Q: The target is a STAS/SEC14 domain-containing protein from Chryseolinea soli: MQLFFETDYIIISYDKANQVLVGKWKIAPTSAEFREGMNSLIAAMEHFKTGKILTDTTYLGTIHPNDQRWSATEWKQRATKVGYSKIAIIIPADVFTQMAVEDTINQLESPLLFAYFNNTEDAIDWIK

The starting binder is a nanobody: QVQLQESGGGLVQPGGSLRLSCSASGSLSEFFLAGWYRQALGKQRELVANILDDGSTDYIDSVKGRFTISRDNAKNMVYLQMNSLKPEDTAVYFCNAEKLREPWLFLPISYWGQGTQVTVSS

The predicted pose of the binder on its target:
């Protein structure tokens, strides 16, 4: 694991063996911190030449609706230009249990591959 | 479960026009983002155009000035008007719509249609 970026709210490292960026949200960020962390993921993808992200969002909390919209539009467009292609997302077990089966089915038809997990081991196995 | 159904594809000569329609089985007003993607034979699916719930639009460079995306929330429809069609526009076109999750995860829920074929040939 090679450290790329670390603050009070996120740590971003590169797993060279699997060619995966690993982002861990350490605490619930402010809106500005969320966007800084997301933009740093783009910088890391460009630097390491990888489009695969594993992100641990266990402590992320809820994201303001304006930031969800921003991530789905401006951030996604910029990320795709540097090769963003696949994301594994680790979430709290209780949130994972509440997710509808239909959310999983829609993932298979997307040009951007994503999947949700309740543990790191399954997320690594899927993303690698 | 929201269903998206595309229509309006077909065979057209270069310079021609087509209007694609996408019908949503639920309320389109629930979706902050709608769009059209296309996939040419042997290529990856690519964005063509997006439209937000506030009416703002975005297009890839190769279609700017030729294609127009619009949405009609009252009719639960998304449209793509395609003018000045070229052979390189030949692809399967897919409707896409996205809505925010509850709880607020940073990835939206994304829905896709089955696609409609557009063929531009002389």
């Amino acid at each position: 694991m090679q450290l790329f970026f670390e603050t009070d709210y996120i740590i971003i490292s590169y797993d060279k063996a699997n060619q995966v960026l690993v982002g861990k949200w350490k605490i619930a960020p402010t809106s500005a911190e969320f966007r800084e962390g997301m933009n740093s993921l783009i910088a890391a993808m460009e630097h390491f030449k990888t489009g695969k992200i594993l992100t641990d969002t266990t402590y992320l909390g809820t994201i303001h609706p304006n930031d969800q919209r921003w991530s789905a539009t401006e951030w996604k467009q910029r990320a795709t230009k540097v090769g963003y292609s696949k994301i594994a997302i680790i979430i709290p077990a209780d949130v994972f249990t509440q997710m509808a089966v239909e959310d999983t089915i829609n993932q298979l038809e997307s040009p951007l591959l994503f999947a949700y997990f309740n543990n790191t081991e399954d997320a690594i196995d899927w993303i690698k | 479960q929201v269903q998206l159904q595309e229509s309006g594809g077909g065979l057209v000569q270069p310079g021609g026009s087509l209007r694609l329609s996408c019908s949503a089985s639920g309320s389109l007003s629930e979706f902050f983002l709608a769009g059209w993607y296309r996939q040419a034979l042997g290529k990856q699916r690519e964005l063509v155009a997006n439209i937000l719930d506030d009416g703002s639009t975005d297009y890839i460079d190769s279609v700017k000035g030729r294609f127009t995306i619009s949405r009609d929330n009252a009719k639960n429809m998304v449209y793509l008007q395609m003018n000045s069609l070229k052979p390189e526009d030949t692809a399967v076109y897919f409707c896409n719509a996205e809505k925010l999750r509850e709880p607020w995860l940073f990835l939206p829920i994304s829905y896709w249609g089955q696609g409609t074929q557009v063929t531009v040939s002389s």

How does it sit?

A: Its CDR3 loop supplies most contacts. Numbered sequentially rather than by an antibody scheme, binder Phe106 and Leu107 occupy a hydrophobic pocket that includes target Phe34, Met38, Ile87, Ile89 and Phe114. Binder Asp53, Glu98 and Arg101 form salt bridges with target Arg69, Lys76 and Asp103, respectively. All structures and binding changes here come from a model that predicts and scores each interface, not from measurement.

Q: What does L100F/P108A do?

A: Predicted affinity falls sharply. Binder Leu100 originally lies against target Pro65, Gln68 and Arg69, and Pro108 against target Ala72. The variant cannot be placed reliably, so crowding and a looser loop are only possible explanations.

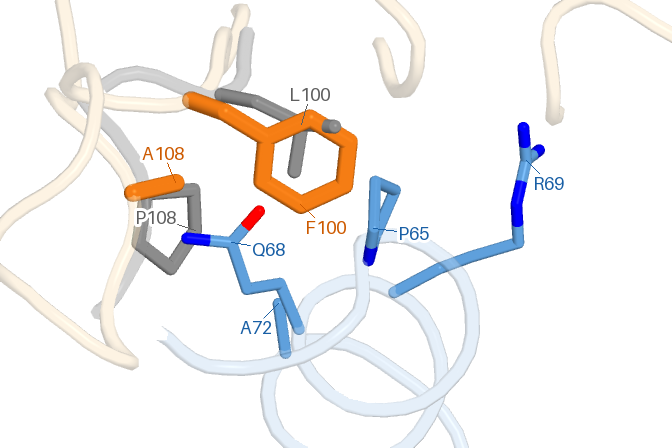
L100F/P108A is shown near target Pro65, Gln68, Arg69 and Ala72, with old side chains gray, new ones orange and target residues blue. Dashes in these pictures mark polar contacts in a single prediction; the text counts only contacts that most of the models share.

Q: And L33A/F106Y?

A: Predicted binding is weaker. Ala33 loses touch with target Thr73, while Tyr106 gains target Leu60 and Ser71 but gives up Met38, Ile87 and Ile89. A hydroxyl may suit this greasy pocket poorly.

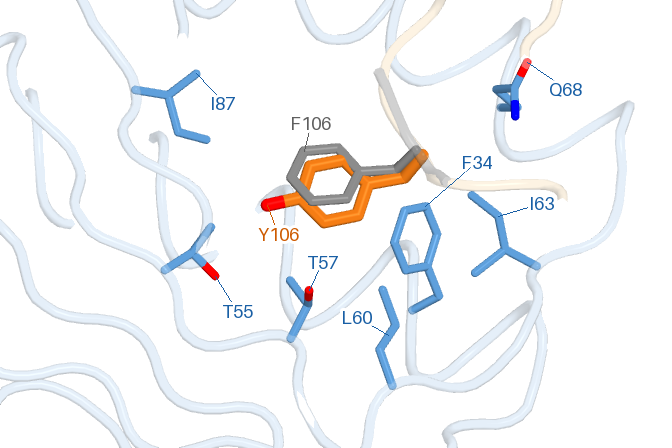
F106Y is shown with target Phe34, Thr57, Leu60 and Ile63.

Q: What about L52F/L105T/F106Y?

A: By the model, it is much less likely to bind. In the parent sequence, Leu52 grazes target Thr73, Leu105 rests on target Tyr116 and Phe106 fills the pocket. No dependable structure emerges, perhaps because neighboring hydrophobic side chains both become more polar.

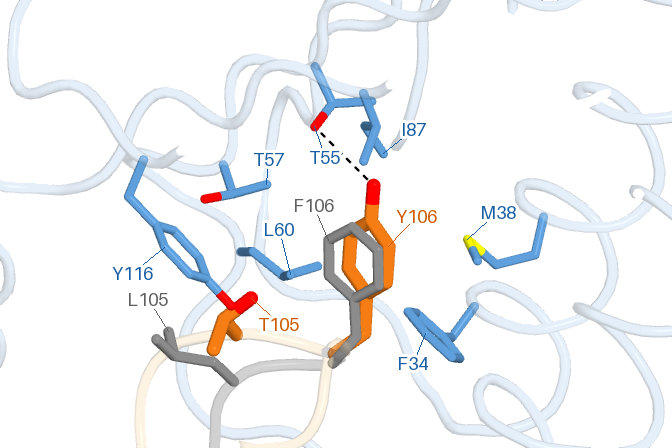
F106Y and L105T appear beside target Phe34, Met38 and Tyr116.

Q: How does R101F/L107K/I109F fare?

A: It is far inferior by the score, and its placement is uncertain. Binder Ile109 has little contact to lose, but Arg101's salt bridge becomes impossible, and Lys107 would bring a charge to target Ile89 and Phe114, which is probably costly.

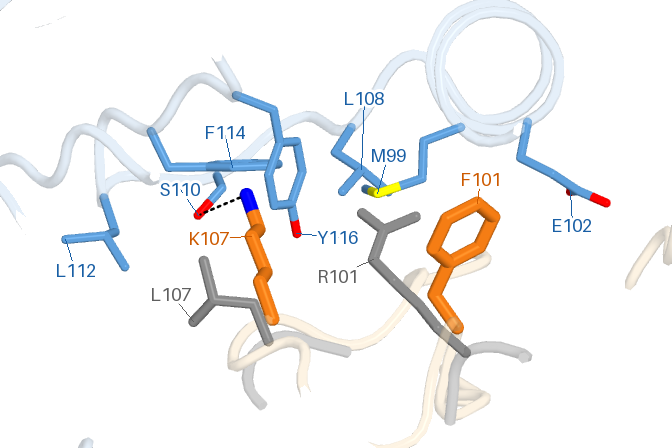
L107K and R101F appear with target Met99, Glu102 and Phe114.

Q: What happens with L52A/F106I/S110H?

A: Predicted affinity rises, and this becomes the parent sequence. Ala52 gives up a marginal contact, Ile106 fits against target Phe34, Met38, Thr57 and Leu60, and His110 reaches target Phe114, whereas serine only brushes target Asn106. Framework Tyr37 also gains a hydrogen bond to target Lys76. The broader contact may help, though no single mutation can be credited.

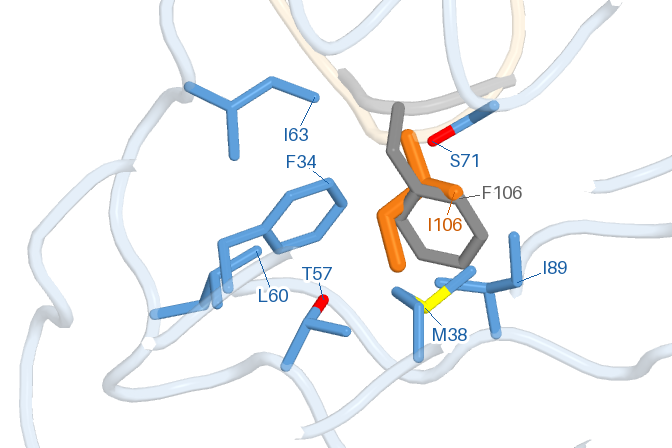
F106I is shown among target Phe34, Met38, Thr57 and Leu60.

Q: What of E98L/L107P/I109P?

A: It is predicted to destabilize the complex greatly, leaving no trustworthy arrangement. Leu98 cannot pair with target Lys76, and proline lacks the amide hydrogen that Leu107 may use in its backbone bond to target Tyr116. Another proline replaces Ile109, which touches target Leu108, and could distort the loop.

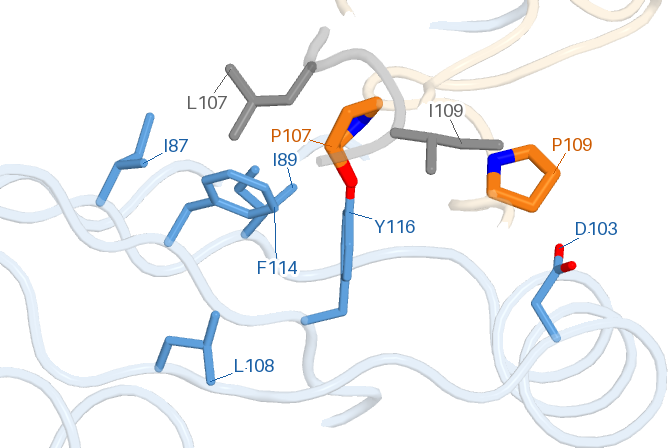
L107P and I109P appear near target Ile89, Leu108, Phe114 and Tyr116.

Q: And R101L/L105F?

A: Predicted binding is much weaker. Binder Arg101 leans on target Met99, and Leu105 nestles among target Ile91, Val95 and Tyr116; both backbones bond to target Gln68. A ring at 105 may be too bulky, but there is no reliable structure to check.

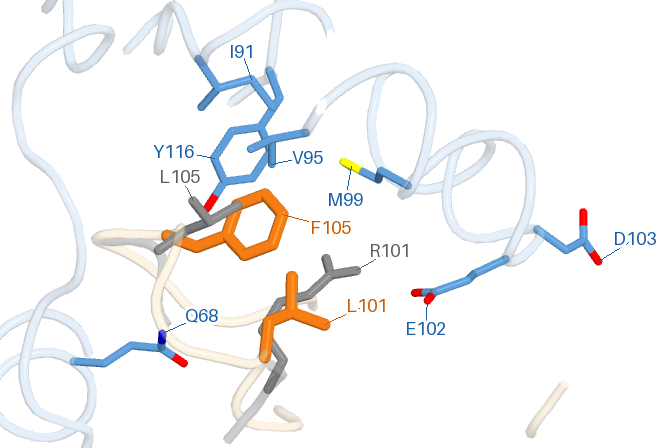
R101L/L105F is shown with target Gln68, Val95, Met99 and Tyr116.

Q: What does L33H/R101N give?

A: A large fall in predicted affinity. His33 only skims target Thr73, where leucine makes firm contact, and Asn101 loses target Gln68 and Met99. The nanobody shifts, gaining backbone bonds elsewhere but breaking hydrogen bonds to target Lys76 and Gln77.

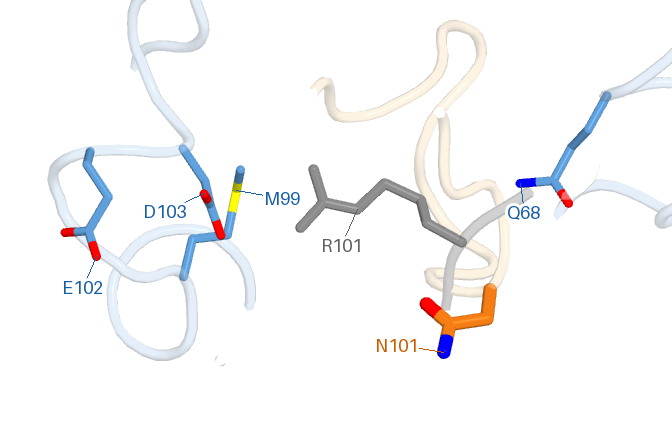
R101N appears beside target Gln68, Met99, Glu102 and Asp103.

Q: How about R101H/W104F/L105M?

A: It is inferior by the score. His101 and Met105 keep their backbone bonds to target Gln68 but lose target Met99, Ile91 and Val95 between them. Phe104 lacks tryptophan's backbone bond to target Ile63 and its contact with Pro65, suggesting a less snug loop.

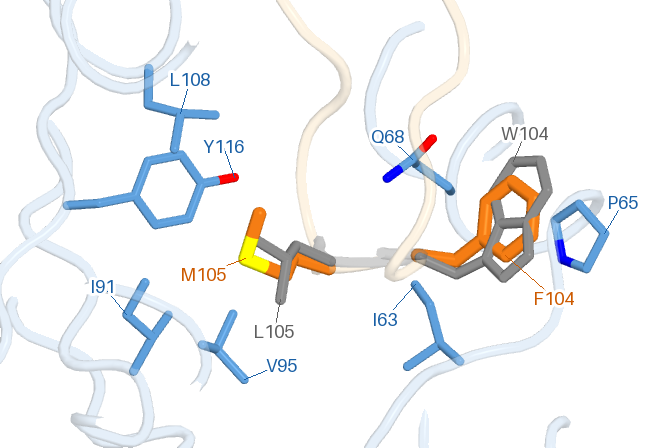
L105M and W104F appear with target Ile63, Pro65, Val95 and Tyr116.

Q: And L100Q/L107I?

A: The model makes binding much less likely and gives no convincing placement. Binder Leu100 normally covers target Gln68 and Arg69, and Leu107 meets target Ile89 and Phe114. Added polarity at 100 or branching nearer the backbone at 107 could spoil that fit.

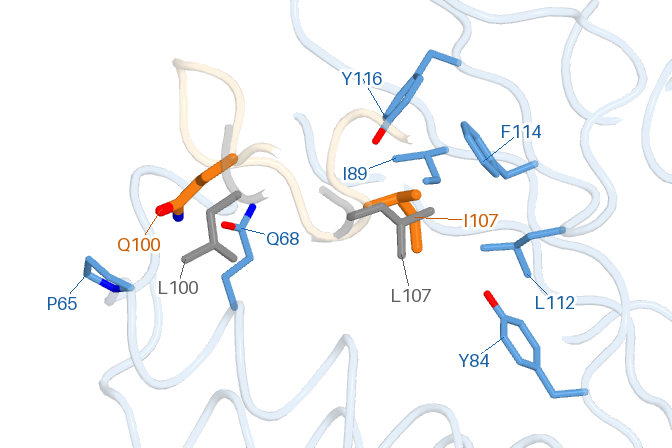
L100Q/L107I is shown near target Gln68, Ile89 and Phe114.

Q: What does I106L/L107F do?

A: It is predicted to stabilize the complex and is carried forward as the parent sequence. Leu106 trades target Leu60 for Ile89 and adds a backbone bond to target Ser71. Phe107 keeps leucine's partners, extends to target Ser71, Trp75 and Ile87, and adds a backbone bond to target Gln68. Together they seem to fill the pocket more completely.

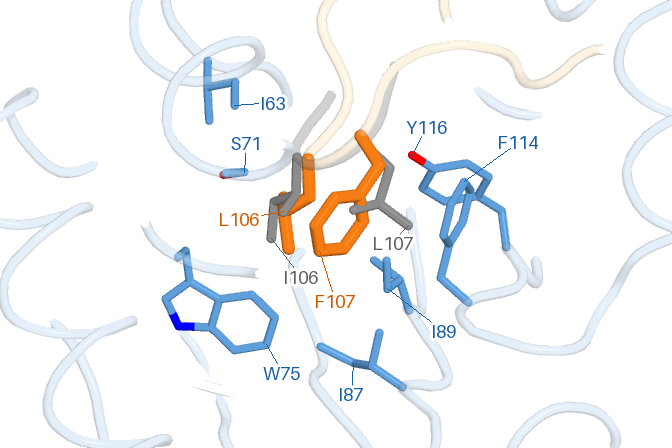
I106L/L107F is shown among target Ser71, Trp75, Ile87, Ile89 and Phe114.

Q: What about L100Y/L106N/H110T?

A: Predicted affinity drops steeply, with no clear binding position. Asn106 would put a polar amide against target Phe34 and Met38, a plausible penalty. The variant also replaces Leu100, beside target Gln68 and Arg69, and His110, which rests on target Phe114.

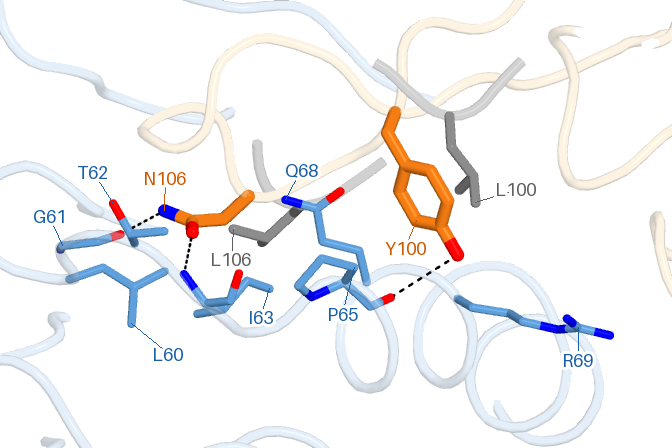
L106N and L100Y appear near target Leu60, Ile63, Gln68 and Arg69.

Q: How does D58E/E98Q/L100G compare?

A: By the score, it is far inferior. Glu58 loses aspartate's hydrogen bond to target Gln77, Gln98 loses the salt bridge to target Lys76, and Gly100 has no side chain to lay on target Gln68 and Arg69. The nanobody moves, plausibly because several supports along one helix vanish together.

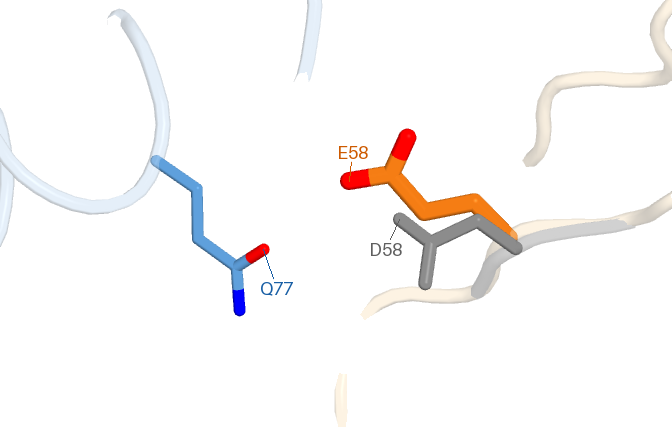
D58E is shown beside target Gln77, with the old binder laid onto the new pose.

Q: And F107T/Y111D?

A: Modelled binding weakens greatly, and the new contacts are uncertain. Threonine is probably too small to replace Phe107 against target Trp75 and Ile87, while Asp111 could repel target Glu102, which the tyrosine touches.

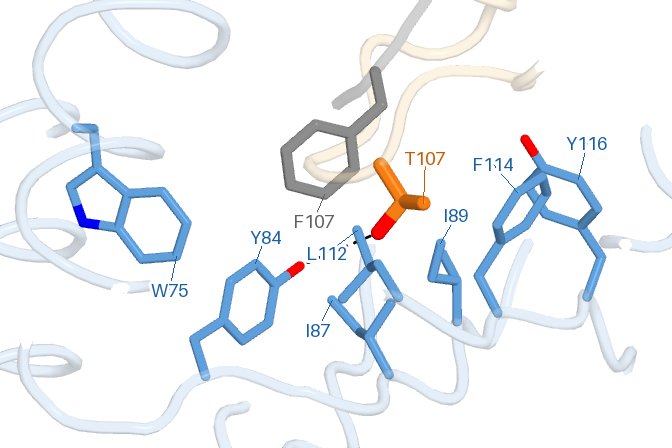
F107T appears among target Trp75, Ile87, Ile89 and Phe114.

Q: What happens with W104S/I109K?

A: Predicted affinity is essentially unchanged, so the parent sequence stays. Ser104 loses tryptophan's contact with target Pro65 but keeps the backbone bond to target Ile63 and adds hydrogen bonds there and to Gln68. Lys109 adds a salt bridge to target Asp103, which isoleucine merely touches. These gains may offset the lost ring and a few contacts lost elsewhere.

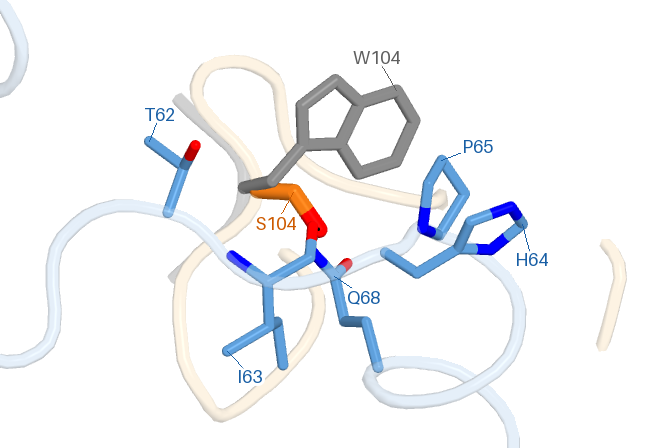
W104S is shown with target Ile63, Pro65 and Gln68.

Q: What of D58E/R101F/F107W?

A: Strong destabilization is predicted, without a credible structure. Phe101 cannot keep arginine's salt bridge to target Asp103, Glu58 lengthens a side chain already bonded to target Gln77, and tryptophan may overfill the space that Phe107 occupies.

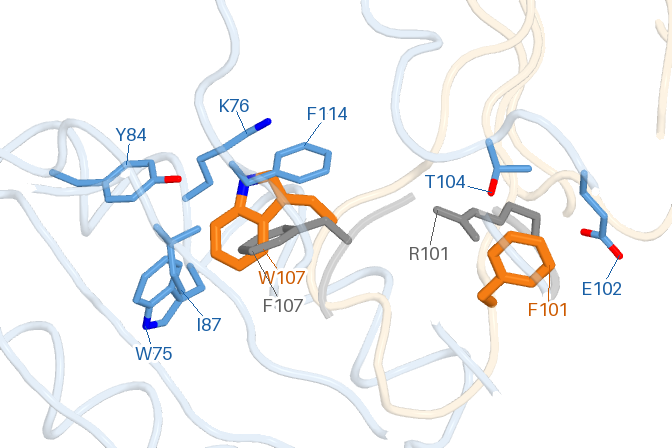
F107W and R101F appear near target Trp75, Ile87, Glu102 and Phe114.

Q: And D58T/W104A/P108N?

A: Predicted binding is far weaker. Thr58 touches target Gln77 without the former hydrogen bond, Ala104 keeps its backbone bond but loses target Pro65, and Asn108 bonds to target Gln68 but leaves Ala72. These modest changes do not fully explain the drop; losing proline's rigidity may contribute.

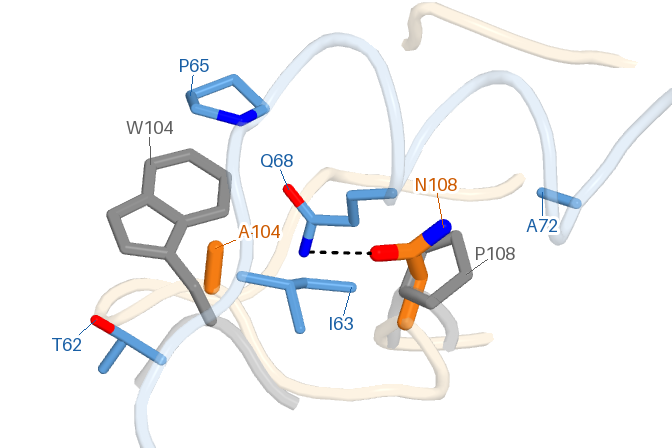
W104A and P108N appear with target Ile63, Pro65, Gln68 and Ala72.

Q: Which design is best overall?

A: The one carrying L52A/F106L/L107F/S110H, with predicted binding far stronger than at the start and a moderately confident interface: QVQLQESGGGLVQPGGSLRLSCSASGSLSEFFLAGWYRQALGKQRELVANIADDGSTDYIDSVKGRFTISRDNAKNMVYLQMNSLKPEDTAVYFCNAEKLREPWLLFPIHYWGQGTQVTVSS

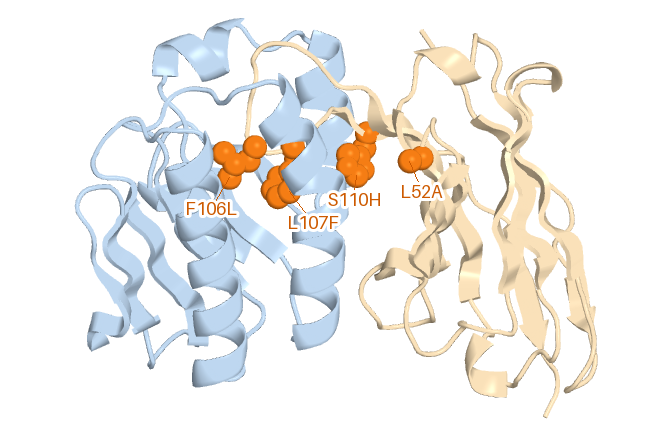
The whole final complex is shown with the target pale blue, the binder pale orange and the side chains of L52A/F106L/L107F/S110H as orange spheres.

Q: What does this target want from a binder?

A: The predictions favor a hydrophobic CDR3 core: Leu105 against target Val95 and Tyr116, Leu106 against target Phe34 and Met38, and Phe107 reaching target Trp75, with backbone bonds to target Ile63, Gln68, Ser71 and Tyr116. Around it, they favor keeping binder Leu100, Pro108 and His110, plus Asp58, Glu98 and Arg101 facing target Gln77, Lys76 and Asp103. Binder positions 104 and 109 tolerate serine and lysine together.

They disfavor variants with polar side chains at 105 to 107, tryptophan at 107, added prolines in the loop or lost salt bridges. Because every variant combines mutations, each preference remains an inference.